Target, a DUF6984 family protein from Acinetobacter: MRKLTEQEIYIINKLIGQSNLPVSLPEPLNDLYCEAVDDGGMGSIRVLYEDSNKDILLKAGDIQINYQDVDNTPVNITFLIDENFNFRELDVFKADFSPLCQPWDINNIISILPIKIILSL

Starting nanobody (VHH): EVQLVESGGGLVQAGGSLRLSCAASGFLFRNRVMYWYRQAPGKQRVVVASISRLGRTWYSNSVKGRFTISRDNAKNTVYLQMNSLKPEDTAVYYCARADFKGGPEPNHWGQGTQVTVSS

Backbone model:
């Protein structure tokens, strides 16, 4: 368990700030705890709430950040919410599933775009 | 207790097809990246296909275009459709979940399923 980094907070604010969904996230973000998702080190994190020990159905958000890692591999960053629109995770996908090479460098963000929501089945 | 049970292997002629299944239990399957690895005789296990929690996929160059990974979160099952099989695809195939615990490979393995491709 750890707190969010400044770069993670920046990324979350960019995703939510462009979202058309009624996303809920406790303020201030500096007080939130998180944990890494064990996905091979791609950079996904889960925000911890009082109910974090429950199985929760997650749905994809509506904004994607396109990022290029220093090894030139594309990285997509989005967010996952629950059915009540609580922000639950930063979801990070690196195209070859390899670990993120360094901590986030916000200067390596290429674009921030809306995405088509494909609900989890 | 985490369980991964592979099935669908067998003996097939070169050019043939097989579909592998992996039944998963004991963890929240829909929240895990899933993999197929294979281990040829005398070699290390290597990843051949990966699928993210949202269904994005990756393939090694040796199988790209011939193999397709998919998942069914309602059935807690990951699949590997293997087409245009070659003798060099002969291996024990393992599914795995993302659970590395700081190591270079997933921390939990099933018994695997044997695929043998005859020339």
């Amino acid at each position: 368990m750890r707190k969010l980094t400044e770069q993670e907070i920046y990324i979350i604010n960019k995703l939510i700030g462009q979202s058309n969904l009624p996303v809920s996230l406790p303020e201030p973000l500096n007080d939130l705890y998180c944990e890494a998702v064990d996905d091979g080190g791609m950079g996904s994190i889960r925000v911890l709430y009082e109910d974090s020990n429950k199985d929760i159905l997650l749905k994809a958000g509506d904004i994607q950040i396109n990022y290029q890692d220093v090894d030139n591999t594309p990285v997509n960053i989005t967010f996952l919410i629950d059915e009540n629109f609580n922000f639950r995770e930063l979801d990070v996908f690196k195209a070859d599933f390899s670990p993120l090479c360094q901590p986030w460098d916000i200067n390596n963000i290429i674009s921030i775009l809306p995405i088509k929501i494909i609900l989890s089945l | 207790e985490v369980q991964l049970v592979e099935s669908g292997g067998g003996l097939v002629q070169a050019g043939g097809s097989l579909r592998l299944s992996c039944a998963a239990s004991g963890f929240l399957f829909r929240n895990r990246v899933m993999y197929w690895y294979r281990q040829a005789p005398g070699k290390q296990r290597v990843v051949v296909a990966s699928i993210s929690r949202l269904g994005r996929t990756w393939y090694s160059n040796s199988v790209k275009g011939r193999f397709t990974i998919s998942r069914d979160n309602a059935k807690n099952t990951v699949y590997l459709q293997m087409n245009s099989l070659k003798p060099e695809d002969t291996a024990v195939y393992y599914c795995a979940r993302a659970d590395f615990k700081g190591g270079p490979e997933p921390n939990h393995w099933g018994q695997g399923t044997q695929v043998t491709v005859s020339s």

The site includes an acidic, glycine-rich target loop from Asp38 to Gly41, an aromatic patch at Phe93 and Phe97, and the charged strand residues Arg46, Glu89 and Asp91. At the start, the binder's CDR3 lies along the loop, CDR2 covers the aromatic patch and forms salt bridges to Glu89 and Asp91, and CDR1 reaches target Asp55. Numbering is sequential along each chain, not by an antibody scheme.

All structures and binding effects here are computed, and however reasonable they look, none has been measured. Each step is compared with the working design, the best one so far.

The first step is F100T in CDR3, and computed binding goes up sharply. Binder Phe100 rests against target Gly40 and hydrogen-bonds through its backbone to Asp38. Threonine instead touches Asp38 and makes a backbone-to-backbone hydrogen bond with Gly41, while binder Leu54 gains contact with target Leu121. A small polar residue may fit this acidic loop more easily than a ring. Thr100 enters the working design.

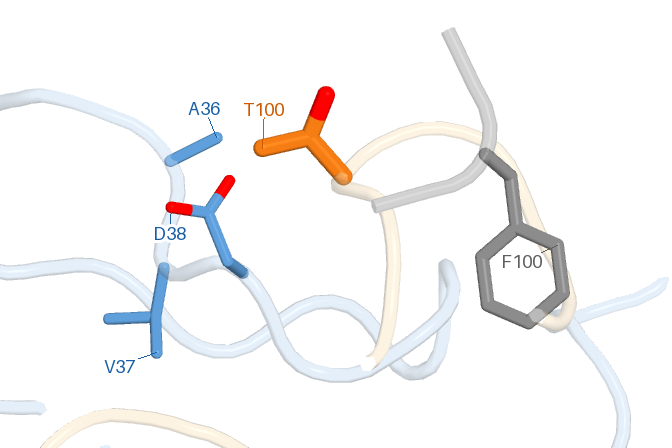
F100T beside target Ala36, Val37 and Asp38, with the old binder laid onto the new pose: old side chain gray, new one orange, target residues blue. The close-ups each come from a single predicted structure, whose polar contacts are dashed; the discussion ignores those that don't recur across predictions.

Next come N31R and G102S, and predicted binding is improved. Binder Asn31 only grazes the target, whereas arginine reaches the backbone of target Ser52 and Lys54 with hydrogen bonds, despite the nearby positive charge of target Arg46. Binder position 102 makes little contact either way. Binder Thr100 shifts its backbone bond to target Gly40, and binder Lys101 settles against target Ala36 and Asp38. The contacts suggest arginine helps, but this step cannot divide the credit. Both replacements are kept.

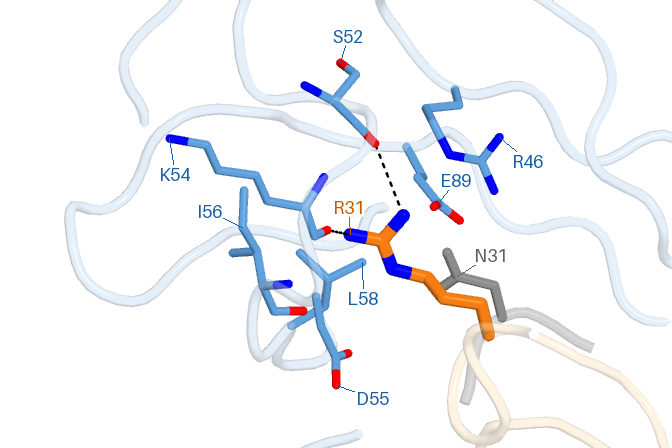
N31R with target Arg46, Ser52 and Lys54.

R30N with P104W gives a large predicted loss. Binder Arg30 forms a salt bridge with target Asp55 and lies against Leu57 and Leu121; asparagine offers only a hydrogen bond to Asp55. Tryptophan trades proline's contact with target Pro99 for Gly40 and Gly41, and neighboring CDR3 contacts rearrange. Either replacement could be responsible, and neither is kept.

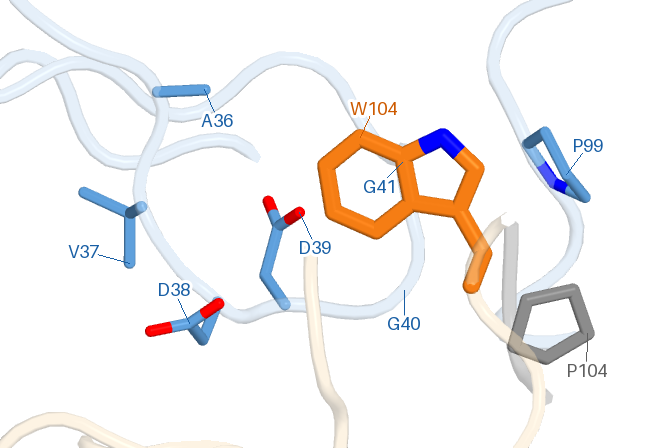
P104W with target Gly40, Gly41 and Pro99.

With V33T, computed binding goes down. Valine in CDR1 touches target Asp39 and Phe97, while threonine retains only Phe97. The two are similar in shape, so a hydroxyl probably suits this spot less than a methyl group. Valine stays.

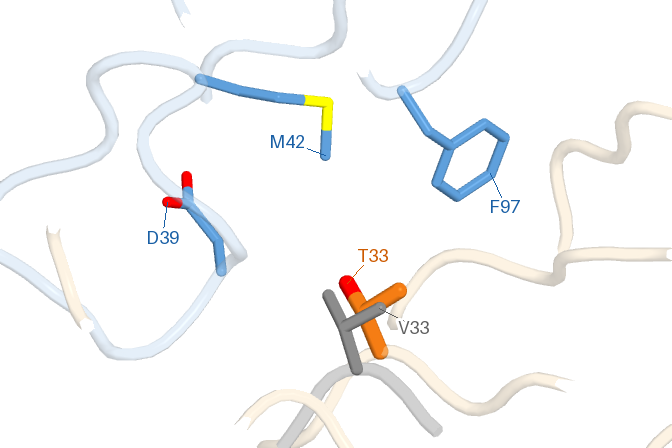
V33T with target Asp39, Met42 and Phe97.

Pairing Y35A with S52W greatly reduces predicted binding. Binder Tyr35 only brushes target Gly40, while binder Ser52 sits against target Phe93 and Phe97. The variant cannot be placed reliably on the target, leaving no new contacts to interpret, and it is dropped.

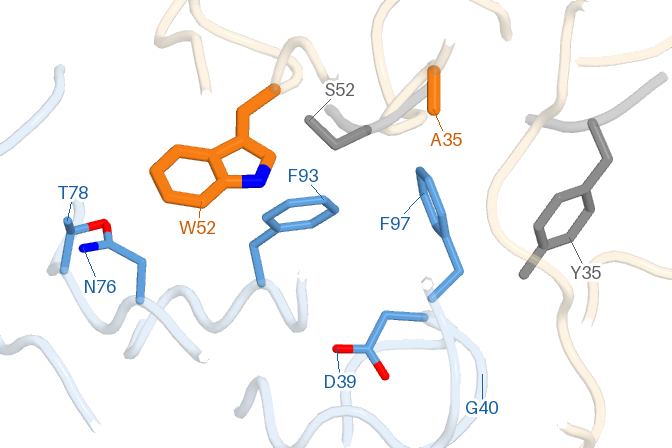
S52W and Y35A with target Gly40, Phe93 and Phe97.

R30E reverses a CDR1 charge, and computed binding falls steeply. Glutamate holds no stable contact where arginine paired with target Asp55, plausibly because the two acids repel. Binder Arg31 also loses its bonds to the target backbone. The working design keeps Arg30.

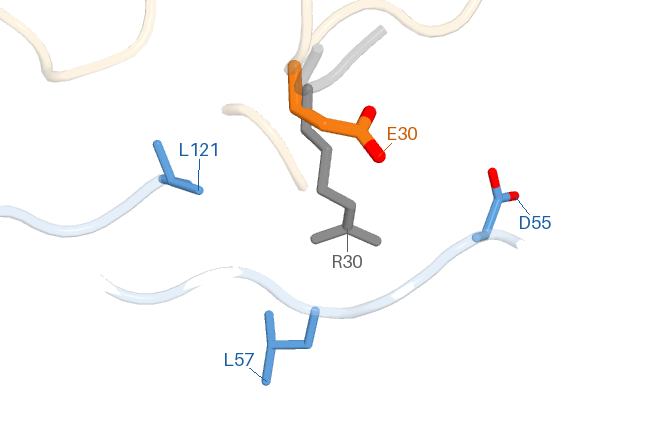
R30E with target Asp55, Leu57 and Leu121.

Together, R31K and T100V bring a predicted loss. Lysine exchanges arginine's hydrogen bonds for a salt bridge to target Asp55 and a bond to the Ile56 backbone. Valine lacks threonine's backbone bond to target Gly40, and binder Lys101 loses its salt bridge to target Asp38. The looser CDR3 contact may explain the result, though neither replacement is tested alone. Both are discarded.

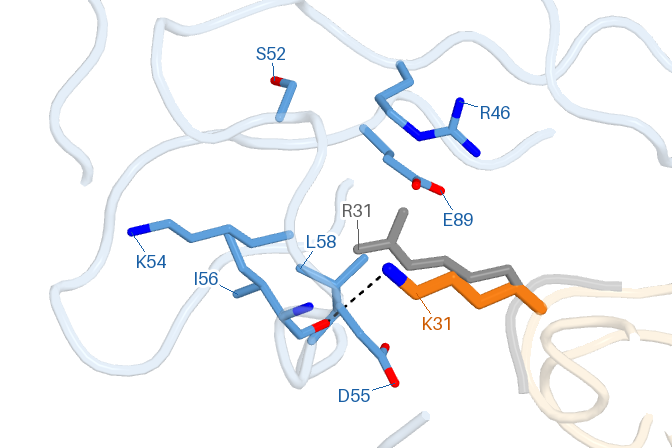
R31K with target Lys54, Asp55 and Ile56.

After L54V in CDR2, predicted binding is much reduced. Leucine spans target Leu80 and Leu119, but the shorter valine reaches only Leu80. This hydrophobic patch seems to need the extra length, so leucine remains.

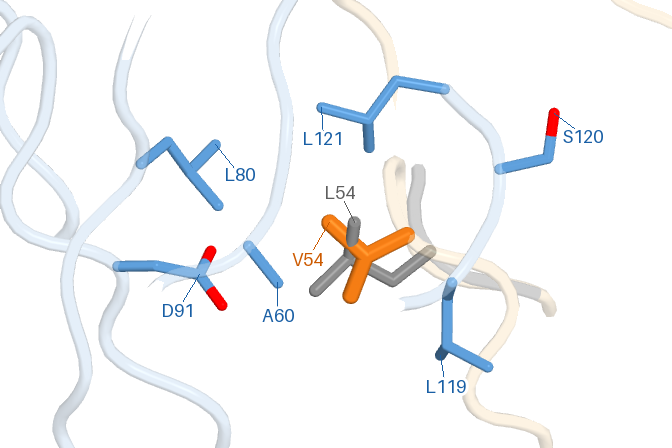
L54V with target Leu80 and Leu119.

S52W, now on its own, produces a large predicted loss. Again no dependable pose emerges, so this replacement is disruptive even without Y35A. Serine's place against target Phe93 and Phe97 probably has no room for tryptophan, and serine is retained.

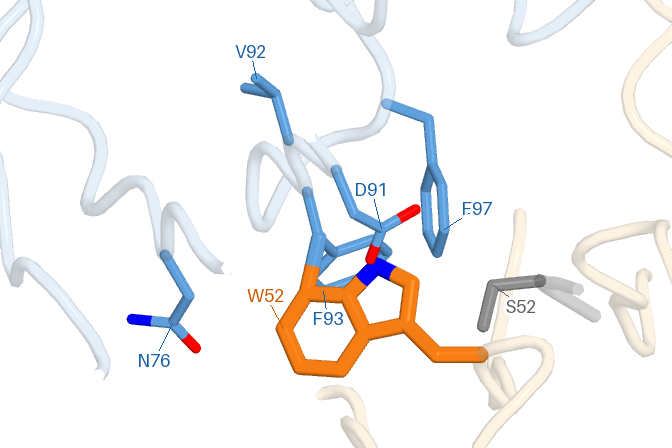
S52W with target Asn76, Phe93 and Phe97.

T100F restores the starting residue, and computed binding drops sharply. Phenylalanine touches target Ala36 and bonds through its backbone to Asp38, but the Gly40 bond disappears. Binder Lys101 and Pro104 also lose their packing against target Asp38 and Pro99, respectively. This agrees with the first step, and threonine stays.

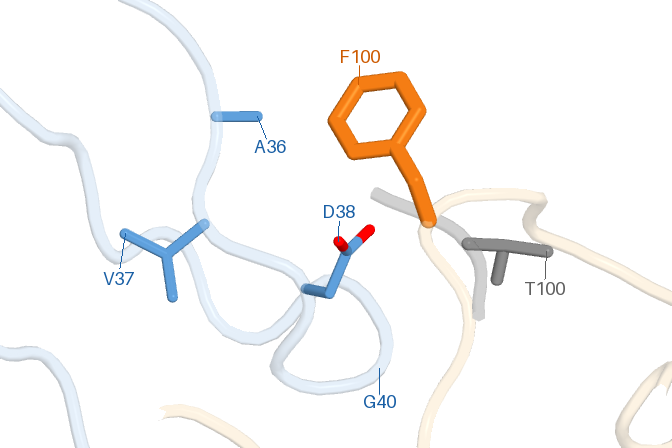
T100F with target Ala36, Asp38 and Gly40.

Predicted binding is reduced by R31G. Glycine skims target Val37 and Asp38 and cannot supply arginine's bonds to the target backbone; binder Pro104 also leaves target Pro99. This single replacement shows that Arg31 contributes in the model, and the working design keeps it.

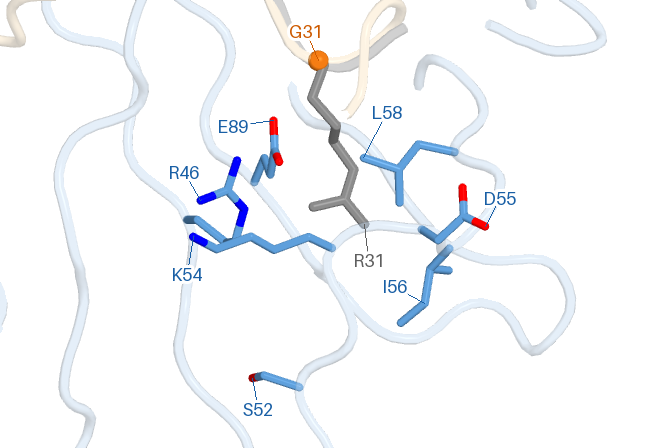
R31G with target Arg46, Ser52 and Lys54.

P104L leaves predicted binding essentially unchanged. Leucine has no lasting target contact, so proline's contact with Pro99 looks dispensable. Elsewhere, binder Arg31 switches to the backbone of target Ile56, and CDR2 gains contacts with target Ile117 and Leu121, which may compensate. The replacement is not adopted.

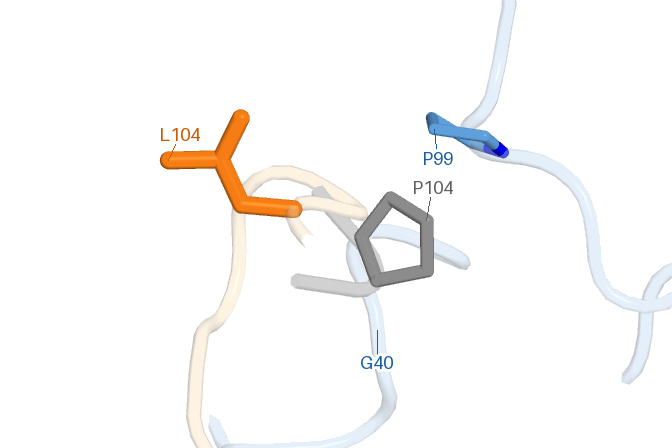
P104L with target Gly40 and Pro99.

When R30K is combined with V33Y, computed binding goes far down. Tyrosine adds contact with target Met42 and hydrogen bonds to Ser44, Asp91 and the Val92 backbone. Lysine, however, engages only target Leu121, giving up the Asp55 salt bridge, while binder Leu28 leaves Asp55 and binder Ser52 leaves target Phe97. More contacts at one position need not make a better interface. The pair is set aside.

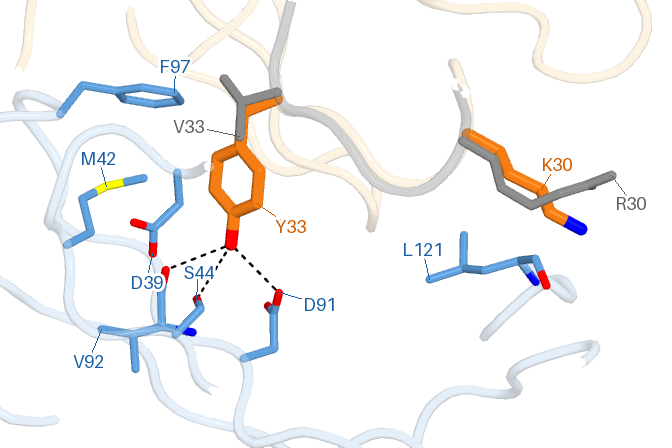
V33Y and R30K with target Ser44, Asp91, Phe97 and Leu121.

L54W plus A98H yields a large predicted loss. Tryptophan keeps leucine's target partners and adds Ala60, Leu121 and a hydrogen bond to Asp91. Histidine touches target Gly40 where alanine touched Asp39, and binder Thr100 loses its Gly40 bond as binder Lys101 loses its packing. Crowding at the loop is a possible cause, but tryptophan cannot be cleared. Neither is carried forward.

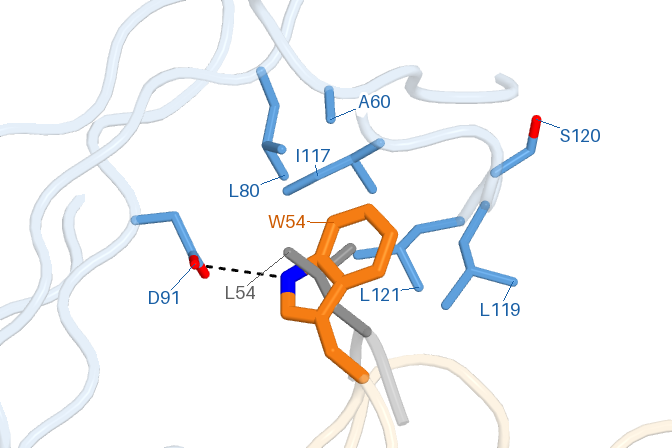
L54W with target Ala60, Leu80, Asp91 and Leu119.

With R31N and S102Y, predicted binding is reduced. Asparagine falls short of the target backbone that arginine bonds to, and tyrosine, like serine, hardly meets the target. Losing arginine is the likelier cause, in line with R31G. The working design stands.

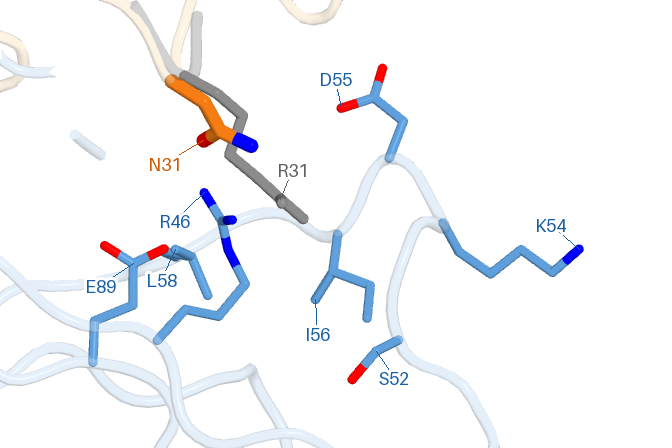
R31N with target Arg46, Ser52 and Lys54.

R56F in CDR2 sends computed binding down steeply. Phenylalanine still lies against target Phe93 but cannot make arginine's hydrogen bonds to Gln64 and Asn76. Binder Ser52 also loses contact with Phe93, and binder Arg31 changes backbone partners. Packing alone appears insufficient here, so arginine stays.

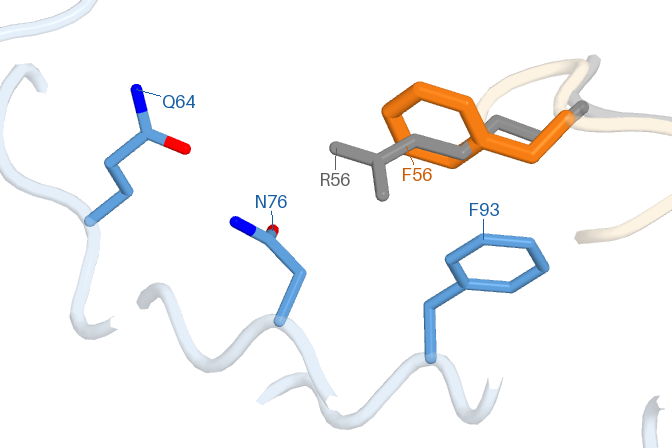
R56F with target Gln64, Asn76 and Phe93.

The best design carries F100T, N31R and G102S, a large predicted gain over the start, with an interface modelled at moderate confidence.

Final sequence: EVQLVESGGGLVQAGGSLRLSCAASGFLFRRRVMYWYRQAPGKQRVVVASISRLGRTWYSNSVKGRFTISRDNAKNTVYLQMNSLKPEDTAVYYCARADTKSGPEPNHWGQGTQVTVSS

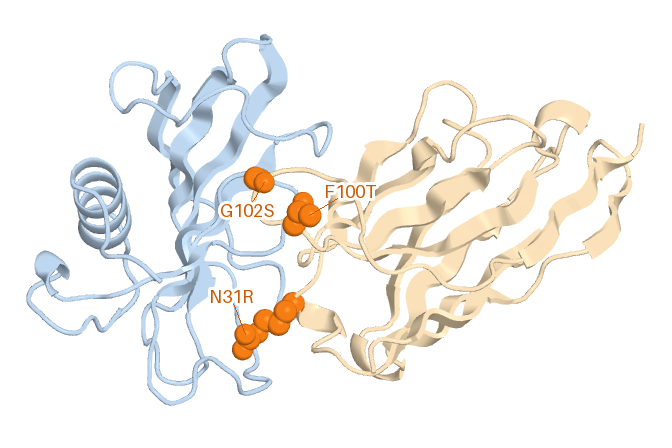
The whole final complex, target pale blue and binder pale orange, with the side chains from N31R, F100T and G102S as orange spheres.

The predictions favor a binder that engages this target through all three CDRs. In CDR1, they prefer arginine at 30 for target Asp55, arginine at 31 to reach the nearby target backbone, and nonpolar valine at 33. In CDR2, they favor small Ser52 against the target's aromatic patch, Leu54 long enough to span target Leu80 and Leu119, and Arg56 for both packing and hydrogen bonds. Binder Arg53 pairs with target Glu89 and Asp91, and binder Trp58 covers target Phe97, though neither is varied. In CDR3, small polar Thr100 is preferred along the target's glycine-rich loop, with binder Lys101 beside target Asp38, while position 104 tolerates leucine. The predictions argue against an acid at binder position 30, bulky rings at 52 or 100, a shorter side chain at 54, and new contacts that come at the expense of established ones.